Biochemist: The target is a Single Cache domain-containing protein from Pseudomonadota.

Target sequence: MGAASAAIVALSPAAFAQQAGGAAAEAKSMLERAVAAVKADKPRALEMFNKGEGGFLDRDLYVFCDSLADGKVVAIGNPNAKYLLGKDARALMDVTGKAYGREIFDGQHKPEGQFAEVRYLFPRPGADDTPVPKVTLVAKAGDLGCGVGYYKQ

Starting minibinder: DEEEAEELFEGFSPEMKEIIREFAEEAKEIMRKYGGLDDDDDEEKYAEKGKELWKILKKGRKRLVKKGYISEDKKDETLFILAKLILALA

Structure prediction before any mutation:
Amino acid sequence: MGAASAAIVALSPAAFAQQAGGAAAEAKSMLERAVAAVKADKPRALEMFNKGEGGFLDRDLYVFCDSLADGKVVAIGNPNAKYLLGKDARALMDVTGKAYGREIFDGQHKPEGQFAEVRYLFPRPGADDTPVPKVTLVAKAGDLGCGVGYYKQ
Amino acid sequence: DEEEAEELFEGFSPEMKEIIREFAEEAKEIMRKYGGLDDDDDEEKYAEKGKELWKILKKGRKRLVKKGYISEDKKDETLFILAKLILALA
């Protein structure tokens, strides 16, 4: 009786807006931790990112990294996106033809400590492979560029 | 981009190429319908454009799998290639 009433109120538009803001903050926090991990011990960091360990896979949040030397994806925590490993990130386009990989790569060349934001369509981790709007924060991590994206809702 | 498409087509049978070109024609119509909109702030229209193009890609992948040109266990990698081919031809 009481649970049903509280649940309905909790799903108000304000709650959704707060979740979206929280997801962006969580993505930024994960990216900051990923950058620090790469700088501390790159081989171990990449292993954790690829396996989704060490707090680098959390619901829809995951880390990916590419080499700034040649654009090749070297880590991606999304189990359904492993086919991207070894691909040149600069050539990635979403289903609409937006060249988001070039935007990611360019954004990763900002000075360390700065982040760029890239918007494109991509599937959530999981069984549903429908591309949906994604916002990805990217940053330089040594000789790698890394990113963590979040989905609204 | 015909040159980019030709590089991606390397190793594909004439039948595979014709199927992909058929779905590229469907994609051209969707691109025309939404292609004058490059307003990323209209997230709903952008997502709808993507959903319609996604349906075309899924049909293309399913048809190529049914015809035996690609295997089911490589569907994600093949979808990546198909998307690049269809967009290059559209």
């Amino acid at each position: 009786m009481g649970a049903a009433s509280a649940a309905i109120v909790a799903l108000s538009p304000a709650a959704f807006a707060q979740q979206a803001g929280g997801a962006a903050a969580e993505a930024k926090s994960m990216l900051e931790r990923a950058v620090a991990a790469v700088k501390a011990d790159k081989p171990r960091a990449l292993e954790m990112f690829n396996k989704g360990e060490g707090g680098f896979l959390d619901r829809d949040l995951y880390v990916f990294c590419d080499s700034l030397a040649d654009g090749k994806v070297v880590a991606i925590g999304n189990p359904n996106a492993k086919y991207l490993l070894g691909k040149d990130a600069r050539a990635l386009m979403d289903v609409t033809g937006k060249a988001y990989g070039r935007e990611i790569f360019d954004g990763q060349h900002k000075p360390e400590g700065q982040f760029a934001e890239v918007r494109y369509l991509f599937p959530r981790p999981g069984a549903d492979d429908t591309p949906v709007p994604k916002v990805t924060l990217v940053a330089k991590a040594g000789d790698l560029g890394c990113g963590v994206g979040y989905y609204k809702q | 981009d015909e040159e980019e498409a030709e590089e991606l087509f390397e190793g594909f049978s004439p039948e595979m190429k014709e199927i992909i070109r058929e779905f590229a024609e469907e994609a051209k119509e969707i691109m025309r319908k939404y292609g004058g909109l490059d307003d990323d702030d209209d997230e709903e229209k952008y997502a709808e454009k993507g959903k319609e193009l996604w349906k075309i890609l899924k049909k293309g992948r399913k048809r190529l799998v049914k015809k035996g040109y690609i295997s089911e266990d490589k569907k994600d990698e093949t979808l990546f290639i198909l998307a690049k081919l269809i967009l290059a031809l559209a």

Structural biologist: Every structure and binding outcome here is computed, not measured.

Biochemist: Should I expect Glu43→Tyr + Tyr46→Glu in the binder to boost binding?

Structural biologist: No, expect a decline. In helix 3, position 43 gives up its salt bridge to target Lys152. Position 46 loses its hydrogen bond to target Asp94 and most of its packing on Thr96 and Leu121.

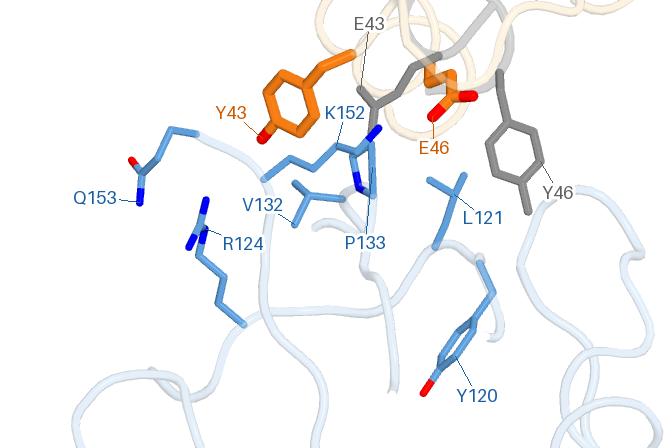
Glu43→Tyr + Tyr46→Glu near target Leu121, Pro133 and Lys152, with old side chains gray, new ones orange and target residues blue. Here and below, any dashes link polar atoms that lie close in one sampled model; the description keeps to bonds found in a majority of the models.

Biochemist: Is Lys84→Tyr predicted to improve on the reference, our best design so far?

Structural biologist: No, they are roughly equal. Either side chain rests against target Met93 from helix 4.

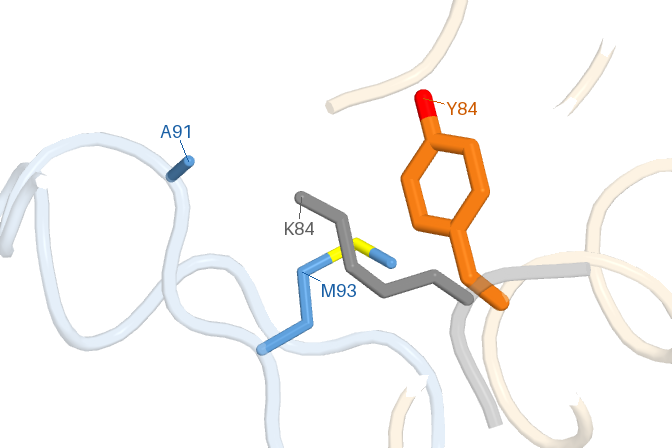
Lys84→Tyr beside target Ala91 and Met93.

Biochemist: How does Tyr46→Asp stack up?

Structural biologist: Behind, in the prediction. Aspartate only grazes target Thr96 and Leu121 and loses the bond to Asp94. A short, charged side chain probably suits this partly hydrophobic patch poorly.

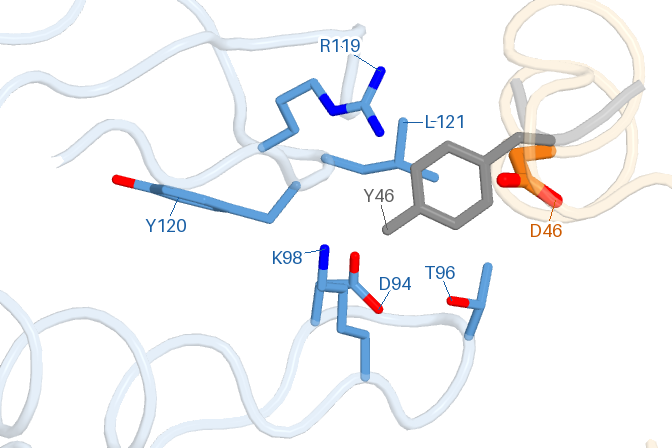
Tyr46→Asp near target Asp94, Thr96 and Leu121.

Biochemist: Should Leu57→Met boost binding?

Structural biologist: No, expect no change. Both hydrophobic side chains lie against target Val95.

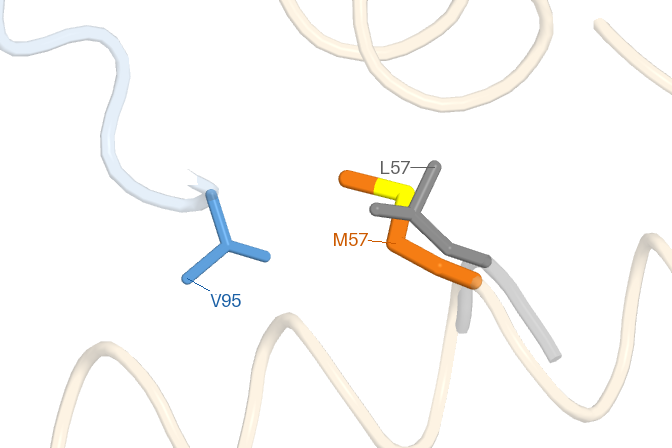
Leu57→Met beside target Val95.

Biochemist: Is Tyr46→Ile + Phe80→Leu a predicted improvement?

Structural biologist: No, about equal. Ile46 hardly reaches the target, while Leu80 keeps target Leu92 but loses Tyr83 and Lys87. Isoleucine sheds much the same contacts as aspartate, so charge may explain that earlier decline.

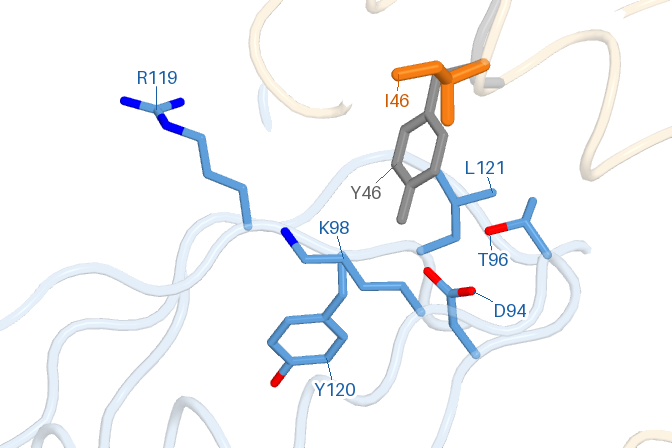
Tyr46→Ile near target Asp94, Thr96 and Leu121.

Biochemist: Where does Glu43→Phe + Phe80→His + Lys84→Arg stand?

Structural biologist: Roughly level, as modelled. Phe43 trades the salt bridge for added packing on target Arg119, while His80 and Arg84 merely brush the target's Ala91–Met93 stretch.

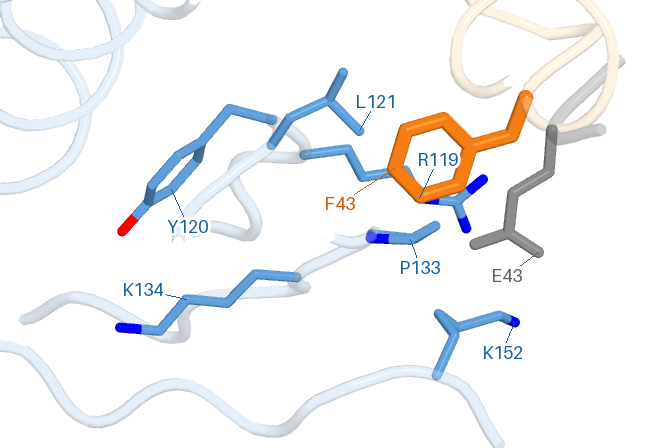
Glu43→Phe near target Arg119, Pro133 and Lys152.

Biochemist: Should I expect a boost from Trp54→His + Asp76→Phe?

Structural biologist: Yes, a boost is likely, and this becomes the reference. His54 keeps tryptophan's packing on the target's Asp129–Pro131 loop and adds hydrogen bonds to Asp129's side chain and backbone. Asp76 touched target Tyr83; Phe76 reaches Asn80, Pro123, Asp128 and Asp129, and removes a negative charge near that acidic loop. Either replacement could be responsible.

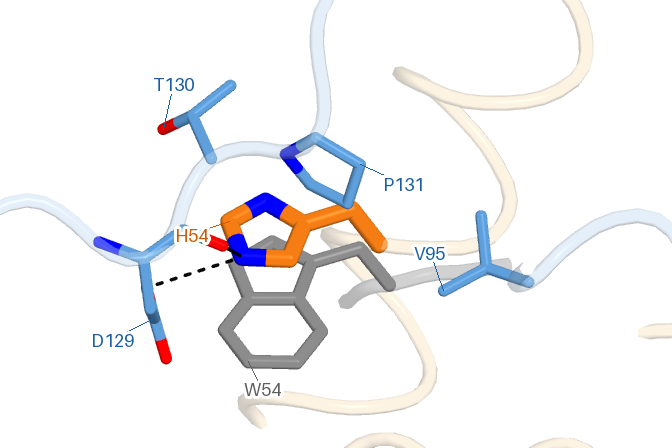
Trp54→His beside target Asp129, Thr130 and Pro131.

Biochemist: Is Phe76→Lys + Glu77→Leu predicted to beat that reference?

Structural biologist: No, it falls back. Lys76 touches target Asn80 and Tyr83 but leaves Pro123 and the acidic loop, while position 77 stays on Tyr83. Losing the ring's broad contact plausibly matters.

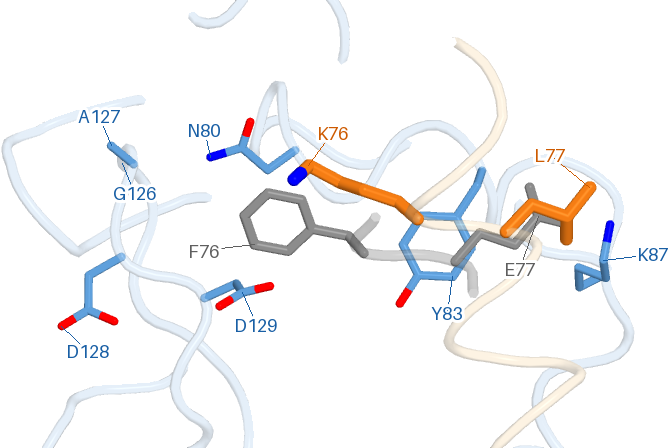
Phe76→Lys + Glu77→Leu near target Asn80, Tyr83 and Asp129.

Biochemist: How does Arg61→Met + Glu77→Asp + Ala83→Tyr compare?

Structural biologist: It is predicted to trail. The binder's new Tyr83 hydrogen-bonds to the target backbone from Asp94 to Gly97, and Asp77 pairs with target Lys87. However, Met61 loses the salt bridge to target Asp129, and binder His54, Leu57 and Lys75 shed contacts. No single culprit can be named.

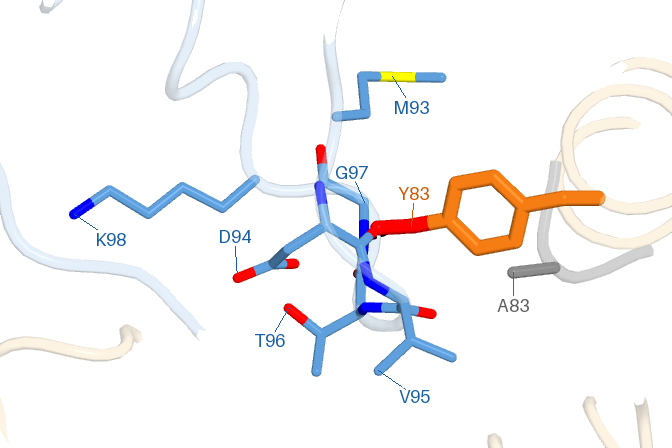
Ala83→Tyr along target Met93 to Lys98.

Biochemist: Should Ala83→Gln alone boost binding?

Structural biologist: Yes, a gain is predicted, and we carry it forward. Alanine simply touched target Val95; glutamine also hydrogen-bonds to the backbone of Met93, Asp94 and Val95. Its amide probably suits that loop's exposed peptide groups. Binder Lys58 and Lys75 also take over from Arg61 in pairing with target Asp129.

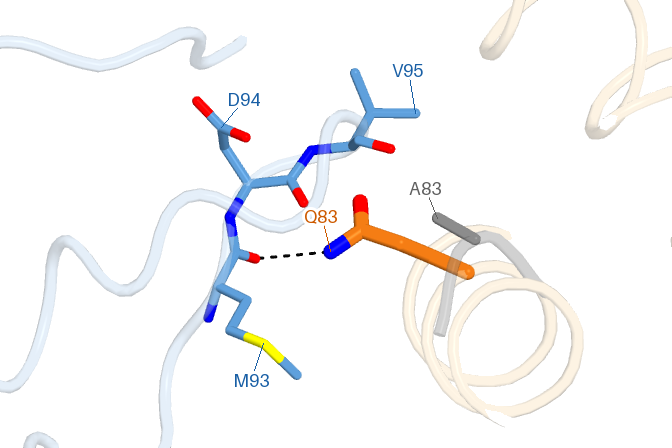
Ala83→Gln beside target Met93, Asp94 and Val95.

Biochemist: Is Glu43→Phe + Lys49→Asn + Gly50→Tyr a predicted improvement?

Structural biologist: No, a large setback. Phe43 loses the bridge to target Lys152, Asn49 leaves Thr96, and Tyr50 meets Leu121. Phe43 appeared earlier in a level variant, which casts suspicion on the others. Glycine sat close to four target residues, so tyrosine may crowd that spot.

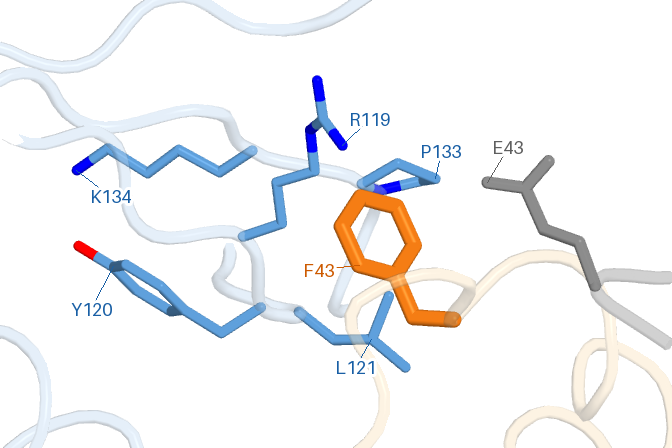
Glu43→Phe near target Arg119 and Pro133, with the old binder overlaid on the new pose.

Biochemist: How does Phe80→Ile + Leu87→Gly stack up?

Structural biologist: Far behind, by prediction. Phe80 covered target Tyr83, Leu84, Lys87 and Leu92, and Leu87 touched Gly97; neither replacement keeps a steady contact. Glycine may also destabilize helix 4, though the two effects cannot be separated.

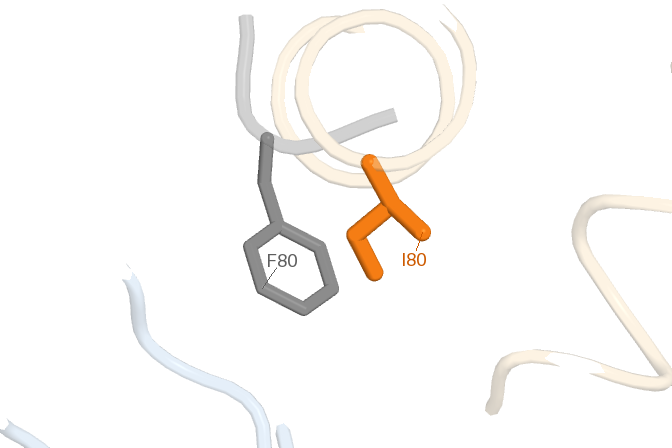
Phe80→Ile, with the old binder overlaid on the new pose and no target residues drawn.

Biochemist: Should I expect a boost from His54→Met + Phe76→Trp + Phe80→His?

Structural biologist: No, expect little change. Met54 keeps only target Pro131, and His80 only Tyr83 and Lys87. Trp76 preserves phenylalanine's packing and adds a hydrogen bond to target Asn80, perhaps compensating.

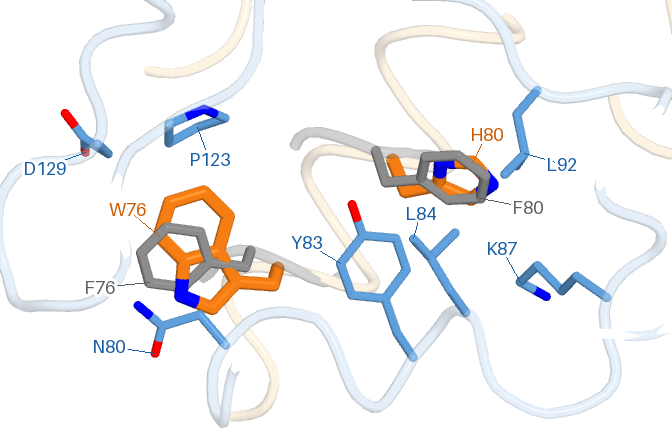
Phe76→Trp + Phe80→His near target Asn80, Tyr83, Lys87 and Pro123.

Biochemist: Is Glu6→Leu + Asp39→Ile + Leu85→Ile predicted to improve on the reference?

Structural biologist: Yes, and it becomes the new reference. In a binder loop, position 39 exchanges a salt bridge with target Lys98 for packing on strand residues Arg119 and Tyr120. Neighboring Asp40 now pairs with that arginine, and binder Tyr46 gains a hydrogen bond to target Thr96. Positions 6 and 85 make no steady target contact, so Ile39 is the likeliest contributor, though it is not isolated.

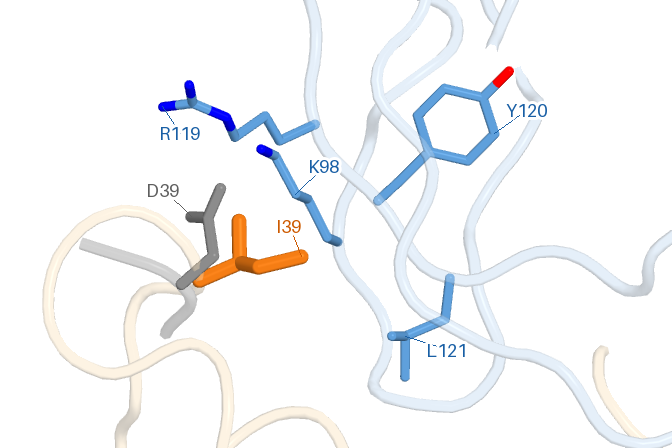
Asp39→Ile near target Lys98, Arg119 and Tyr120.

Biochemist: Where does Phe80→His stand on its own?

Structural biologist: Roughly level in the prediction. Of phenylalanine's four target partners, histidine retains only Tyr83, so that wider packing appears dispensable.

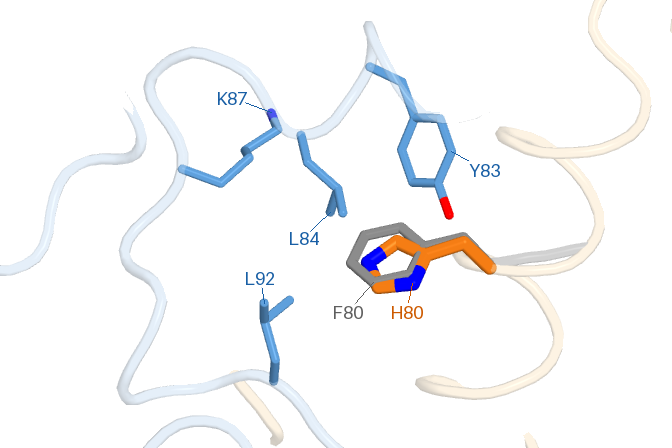
Phe80→His near target Tyr83, Leu84, Lys87 and Leu92.

Biochemist: Should Tyr46→Phe + Leu57→Met boost binding?

Structural biologist: No, expect no change. Phe46 loses the hydrogen bonds to target Asp94 and Thr96 but packs against Thr96, Lys98 and Leu121, while Met57 sits closer on Val95. The hydroxyl seems optional.

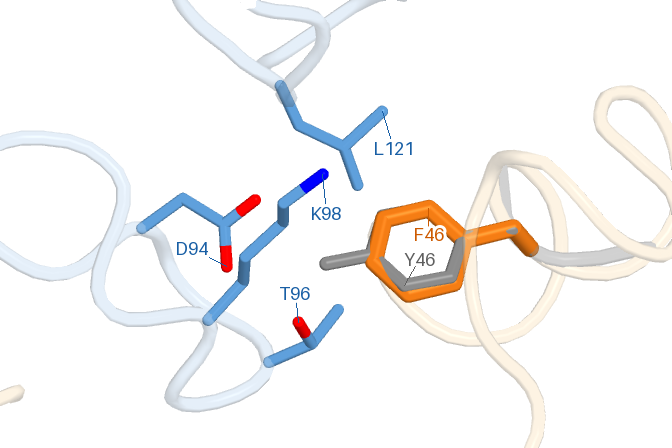
Tyr46→Phe among target Asp94, Thr96, Lys98 and Leu121.

Biochemist: Is Glu77→Phe a predicted improvement?

Structural biologist: No, about equal. The ring leans on target Tyr83, as glutamate did, and finds no further partner.

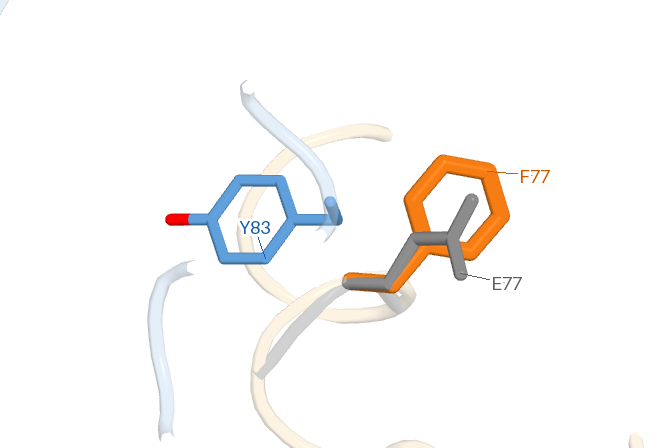
Glu77→Phe beside target Tyr83.

Biochemist: How does Glu43→Arg + Gln83→Lys compare?

Structural biologist: Level, as computed. Arg43 replaces the salt bridge with a like charge beside target Lys152. Lys83 keeps the packing on target Val95 and the backbone bond to Met93, but loses the one to Asp94. The contacts don't explain why the charge reversal is tolerated.

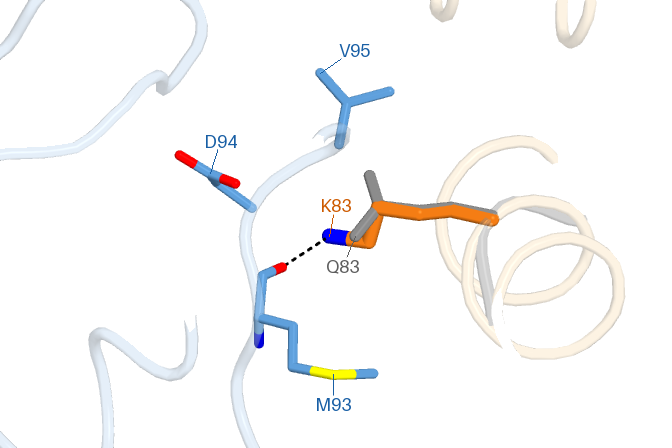
Gln83→Lys beside target Met93, Asp94 and Val95.

Biochemist: Which design comes out best overall?

Structural biologist: The one carrying Glu6→Leu + Asp39→Ile + Trp54→His + Asp76→Phe + Ala83→Gln + Leu85→Ile. It is predicted to bind far better than the start, with a confidently modelled interface.

Final sequence: DEEEALELFEGFSPEMKEIIREFAEEAKEIMRKYGGLDIDDDEEKYAEKGKELHKILKKGRKRLVKKGYISEDKKFETLFILQKIILALA

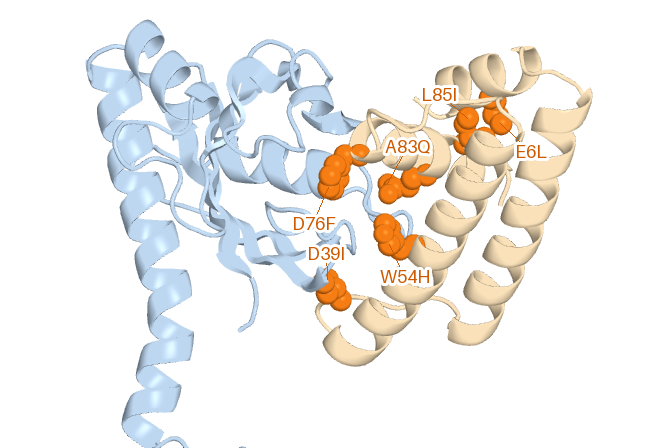
The final complex, with the target pale blue, the binder pale orange and side chains changed from the start as orange spheres.

Biochemist: What does this target want from a binder?

Structural biologist: The predictions favor helices 3 and 4 gripping two target loops. For the Met93–Gly97 loop, they favor a long hydrogen-bond donor at binder position 83, with glutamine the clearest single gain, and hydrophobic side chains at 46, 53 and 57. Around target Asp129, they favor His54 with an aromatic ring at 76, flanked by Lys58 and Lys75. Hydrophobic Ile39 appears to extend the interface onto the target's Arg119–Tyr120 strand.

Binder positions 43, 77, 80 and 84 accept some variety without a predicted gain. Avoid an acidic residue at 46. On the weaker evidence of combined steps, also keep the ring at 76, keep 50 small, and avoid pairing isoleucine at 80 with glycine at 87.